Designing a helical minibinder against RaiA

This site on the ribosome-associated translation inhibitor RaiA poses a mixed chemical problem: aromatic rings and aliphatic side chains lie among charged groups, across helices, strands and loops. A binder has to cover nonpolar surface without stranding polar groups away from water. The starting design is a 63-residue minibinder that meets the site with two helices. All structures and outcomes here are computed predictions, and none comes from an experiment.

Target sequence: MVELNISGVHFELDEGIKGYVEKKIGVMDKYVPRNERGASRGEVVLSEEEGKSKNRYTCDVTLYMPHETITAQESTVSIYAAVDIVEEKLKTQLLKHKDKQQNDRQRRRSIRMLKQFRGRR

Starting binder: MSDEDRAFLRDLDRQLRRFARAMRDLRRNARNGGDADRDERRAIRAFRSFIRFRLEEFARRRA

Each step mutates the best binder so far, called the reference, and is compared with it. Residues belong to the binder unless assigned to the target, RaiA.

1. Q: What does R54N, in helix 2, do to the starting design? A: It is predicted to be helpful and becomes the reference. Arg54 rests against the target's Gly16, and Asn54 keeps that contact while hydrogen bonding to the glycine's backbone. Glycine leaves its main chain accessible, which probably suits a short amide.

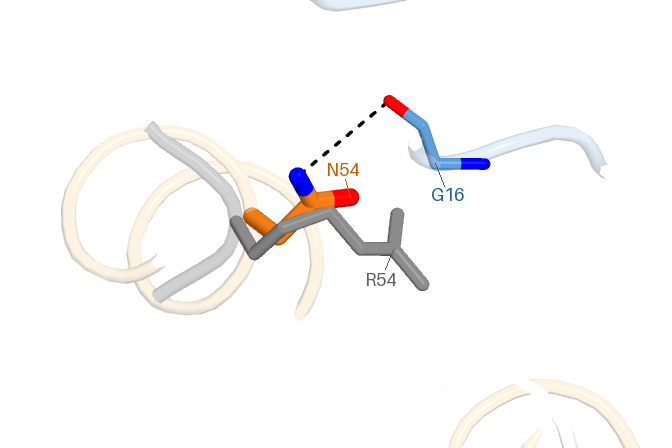
R54N beside RaiA's Gly16, with the old side chain gray, the new one orange and the target blue. Here and below, any dashes link polar atoms that lie close in one sampled model; only those that persist from model to model count as bonds in the text.

2. Q: How do A43G and F50E fare together in helix 2? A: They rank far worse, and the reference stands. Ala43 only grazes the target's Ser78 and Ala81, while Phe50 nestles among RaiA's Gly16, Ile17, Tyr20 and Tyr80. The mutant cannot be placed reliably. Burying a carboxylate there should be costly, but glycine may also loosen the helix, so neither mutation can take sole blame.

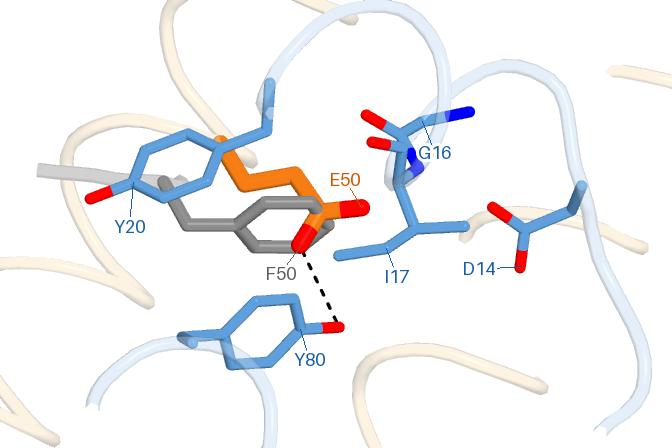
F50E with RaiA's Asp14, Gly16, Ile17, Tyr20 and Tyr80.

3. Q: What about F50Y alone? A: It scores below the reference and is dropped. Tyr50 touches the same target residues as Phe50, though Arg14 loses its packing against RaiA's Glu12. The contacts offer no clear explanation; perhaps the hydroxyl sheds water without finding a partner.

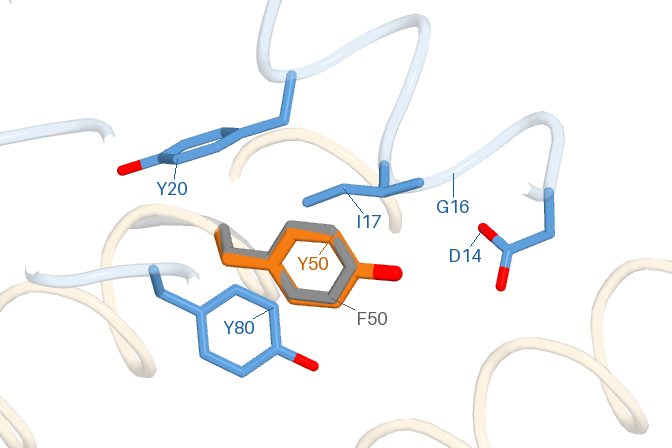
F50Y among RaiA's Asp14, Gly16, Ile17, Tyr20 and Tyr80.

4. Q: What follows from F47K with F53H, both in helix 2? A: The pair is computed to be highly unfavorable and is discarded. In the reference, Phe47 meets the target's Tyr80, and Phe53 covers RaiA's Gly19, Tyr20 and Lys23. No trustworthy arrangement emerges for the mutant. A charged chain and a smaller, polar ring probably replace these hydrophobic surfaces poorly, though their separate effects are unknown.

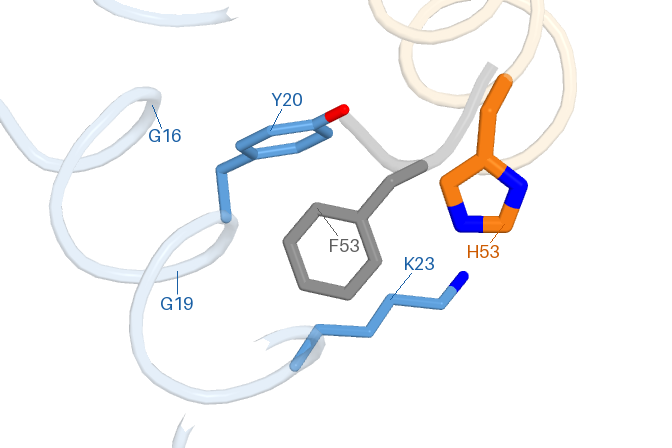
F53H with RaiA's Gly16, Gly19, Tyr20 and Lys23.

5. Q: Where does the helix 2 pair D39L and A46S rank? A: It ranks far better, and both mutations are carried forward. Asp39 has no lasting partner, whereas Leu39 reaches the target's Val77. Ser46 keeps alanine's contacts with RaiA's Tyr80, Ala81 and Asp84 and adds a hydrogen bond to that aspartate. Helix 1 trades some contacts, with Phe19 now meeting the target's Tyr80 and Ala22 moving from the target's Ser78 to its Tyr57. Both the nonpolar contact and the hydrogen bond plausibly contribute.

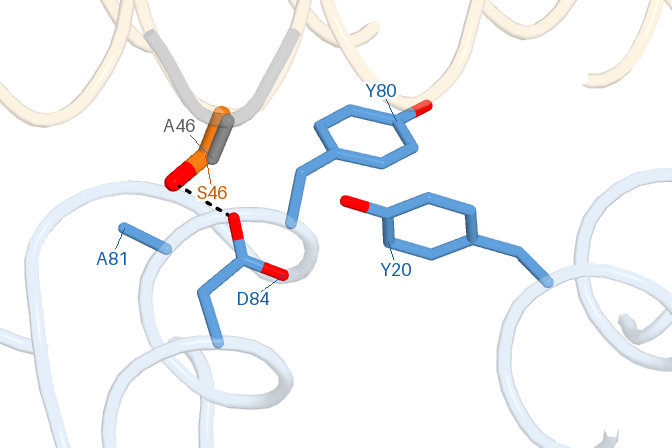
A46S with RaiA's Tyr20, Tyr80, Ala81 and Asp84.

6. Q: What happens when Q15H in helix 1 accompanies F50Y? A: The result is about level with the reference, which stays. Like Gln15, His15 hydrogen bonds to the target's Asp14 and Tyr80. Tyr50 keeps the ring's contacts and this time bonds to the backbone of RaiA's Ile17. A satisfied hydroxyl could explain the contrast with step 3, but His15 and the newer reference could too.

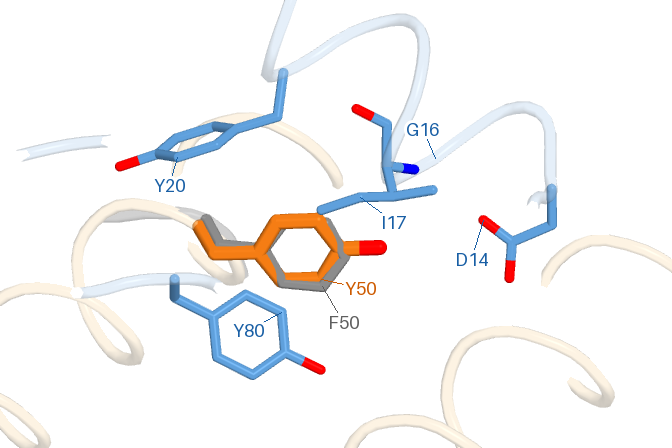
F50Y near RaiA's Asp14, Gly16, Ile17, Tyr20 and Tyr80.

7. Q: How does S49F, in helix 2, compare? A: It is predicted to be harmful, so serine stays. Ser49 touches and hydrogen bonds to the target's Tyr20, while Phe49 only touches it. Ala22 also loses RaiA's Tyr57, and Asn29 its bond to RaiA's Ser53. The ring apparently cannot make up for the hydroxyl, and its bulk may shift the binder.

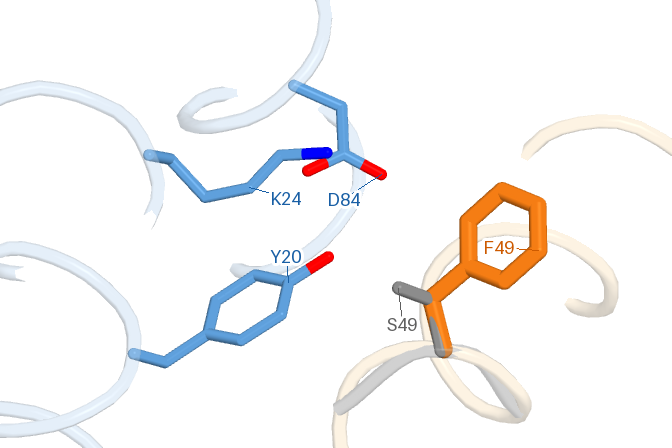
S49F with RaiA's Tyr20, Lys24 and Asp84.

8. Q: What is the effect of A22D with L26T, in helix 1? A: This design scores above the reference and replaces it. Asp22 lies against the target's Tyr57, as Ala22 does, and adds a hydrogen bond to it. Thr26 preserves leucine's contact with RaiA's Val77 using a smaller side chain. Pairing a carboxylate with a tyrosine is a plausible source of the gain, but neither mutation is tested alone.

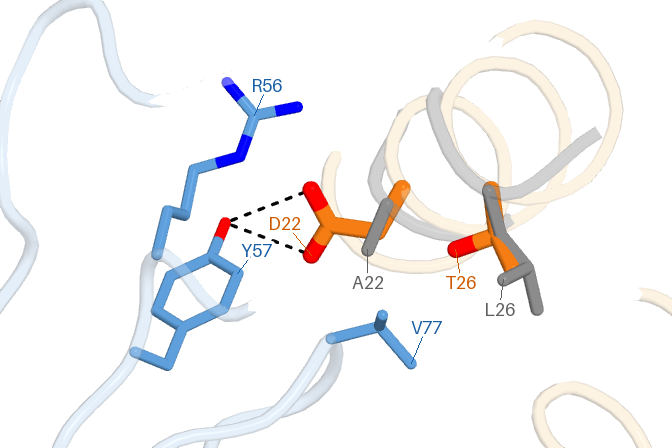
A22D and L26T with RaiA's Arg56, Tyr57 and Val77.

9. Q: What comes of N29D in helix 1 with R41A in helix 2? A: They are predicted to be harmless but bring no gain, and are not kept. Asp29 still touches the target's Ser53 but lacks asparagine's hydrogen bond to its backbone, suggesting that this bond is dispensable. Position 41 has no consistent target contact before or after.

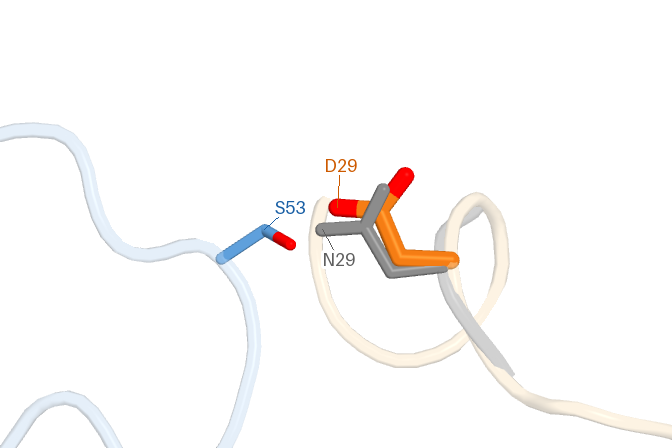
N29D beside RaiA's Ser53.

10. Q: And N29T combined with L39Q, again one in each helix? A: The combination scores far below the reference and is set aside. Asn29 bonds to the target's Ser53 and Leu39 leans on its Val77, but the mutant's placement is too uncertain to read. Since step 9 tolerates losing that bond, suspicion falls on a polar amide facing valine. Threonine, a β-branched residue less suited to helices, could also contribute.

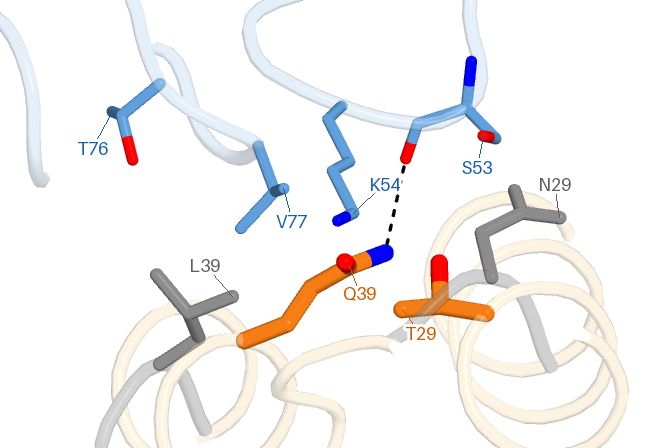
L39Q and N29T with RaiA's Ser53, Lys54, Thr76 and Val77.

11. Q: How does the binder respond to F19P in helix 1 and F47Y in helix 2? A: It ranks far worse, and both phenylalanines stay. Each rests against the target's Tyr80; Pro19 still does, but Tyr47 hardly reaches it, and Asn54 loses its bond to RaiA's Gly16. Proline lacks the backbone NH that a helix uses and may distort helix 1, while the added hydroxyl may displace the ring at 47.

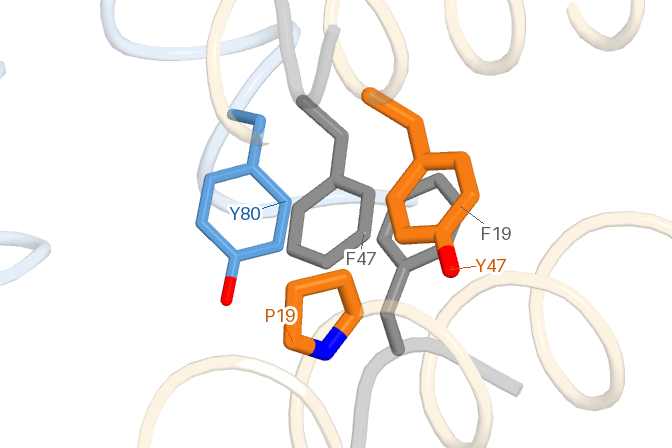
F19P and F47Y by RaiA's Tyr80, with the old binder laid onto the new pose.

12. Q: What do D11H and M23V do in helix 1? A: They are computed to be strongly unfavorable and are rejected. Asp11 sits against the target's Asp14 despite their like charges, whereas His11 only skims RaiA's Asp14 and Gly16. Val23 loses methionine's faint contact with the target's Val77. Phe19 also leaves RaiA's Tyr80, and Asn54 loses its backbone hydrogen bond. Any relief of repulsion seems outweighed by a poorer overall fit, which either mutation could cause.

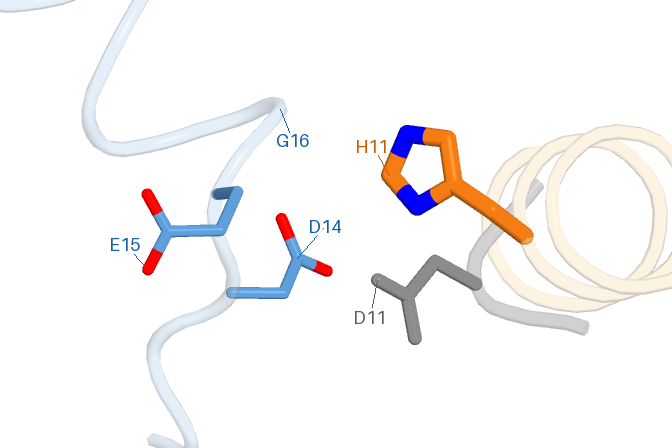
D11H with RaiA's Asp14, Glu15 and Gly16.

13. Q: Where do N29Q in helix 1 and F53L in helix 2 leave the design? A: It scores far below the reference, which is retained. Gln29 reproduces asparagine's contacts with the target's Ser53. Phe53 spans RaiA's Gly19, Tyr20 and Lys23, but Leu53 reaches only the tyrosine. Losing the broad, flat ring is the likelier cause and agrees with step 4, although neither step isolates position 53.

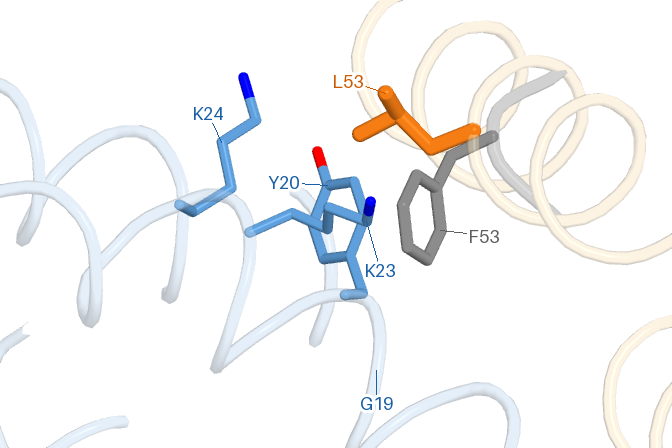
F53L with RaiA's Gly19, Tyr20, Lys23 and Lys24.

14. Q: What is the outcome of R48L, in helix 2? A: It is computed to be neutral and is not adopted. Neither Arg48 nor Leu48 engages the target persistently, which probably explains why swapping charge for hydrocarbon matters so little.

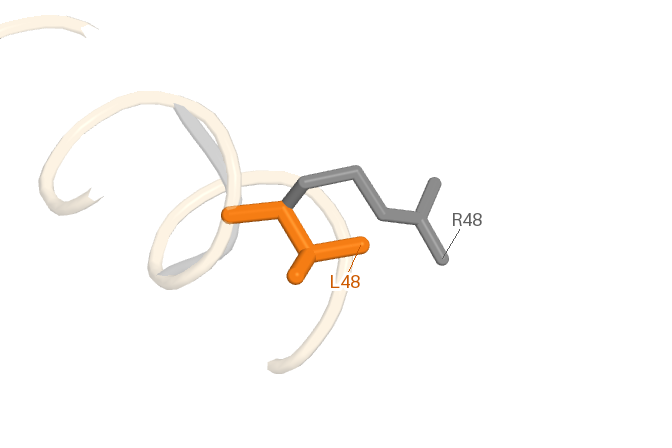
R48L, with no target residue near enough to draw.

15. Q: How does R41A fare by itself? A: It ranks about the same, leaving the reference in place. Neither side chain holds a target contact. This suggests that the level result in step 9 hides no trade-off between R41A and N29D.

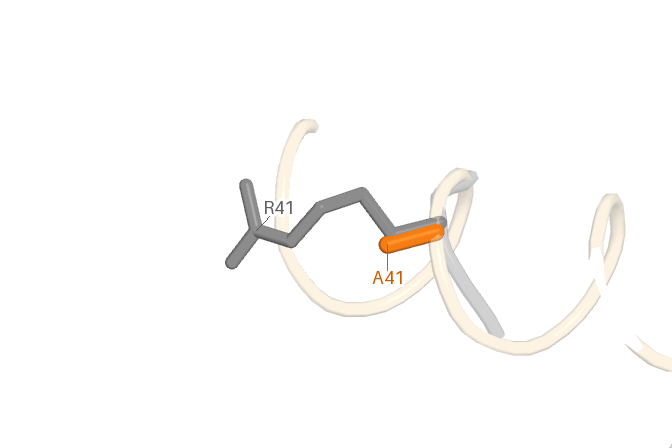
R41A, with no target residue within drawing range.

16. Q: What does A43L change in helix 2? A: It is predicted to be harmless, without any advantage, and alanine stays. Ala43 brushes the target's Val77, Ser78 and Ala81, while Leu43 presses against that valine and serine. Arg21 gains a hydrogen bond to RaiA's Tyr57, but Phe19 loses the target's Tyr80 and Thr26 the target's Val77. The gains and losses appear to cancel.

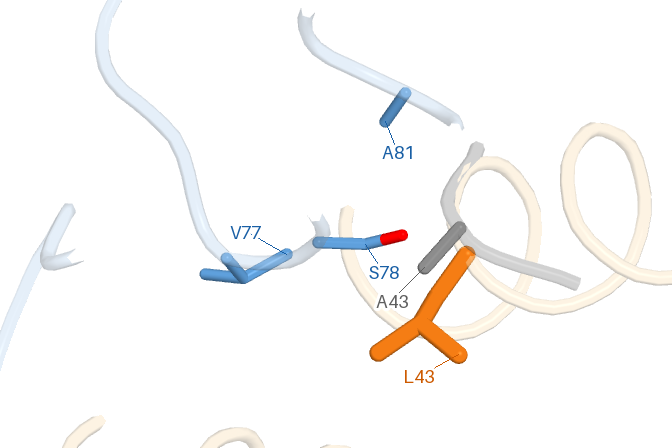
A43L with RaiA's Val77, Ser78 and Ala81.

The best design overall is the reference from step 8, carrying A22D, L26T, D39L, A46S and R54N. It ranks far better than the start, and its interface is predicted with confidence.

Final binder: MSDEDRAFLRDLDRQLRRFARDMRDTRRNARNGGDADRLERRAIRSFRSFIRFNLEEFARRRA

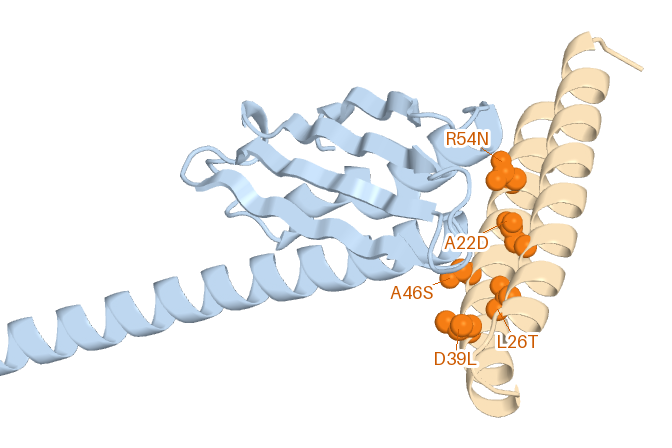
The final complex, with RaiA pale blue, the binder pale orange and side chains that differ from the start as orange spheres.

The predictions favor an aromatic center: Phe19, Phe47 and Phe50 around the target's Tyr80, and Phe50 and Phe53 against its Tyr20. Beside RaiA's Val77 they favor nonpolar Leu39, with Thr26 alongside. They also favor short polar side chains with matched partners: Asn54 for the target's Gly16 backbone, Ser49 for its Tyr20, Ser46 for its Asp84 and Asp22 for its Tyr57. Single mutations support the choices at 49, 50 and 54, while the others rest on paired changes. Modelled salt bridges join Arg14, Asp25 and Arg42 to RaiA's Asp14, Arg56 and Glu88 respectively, but no step tests them.

Positions 41, 43 and 48 tolerate the single mutations tried, and 29 appears to accept aspartate. The predictions argue against shrinking or charging the central rings, adding a hydroxyl that has no partner, putting a bulky ring at 49 or making 39 polar. They also suggest caution with proline or glycine inside the helices, and with assuming that removing a like-charge pair, as at Asp11, must help.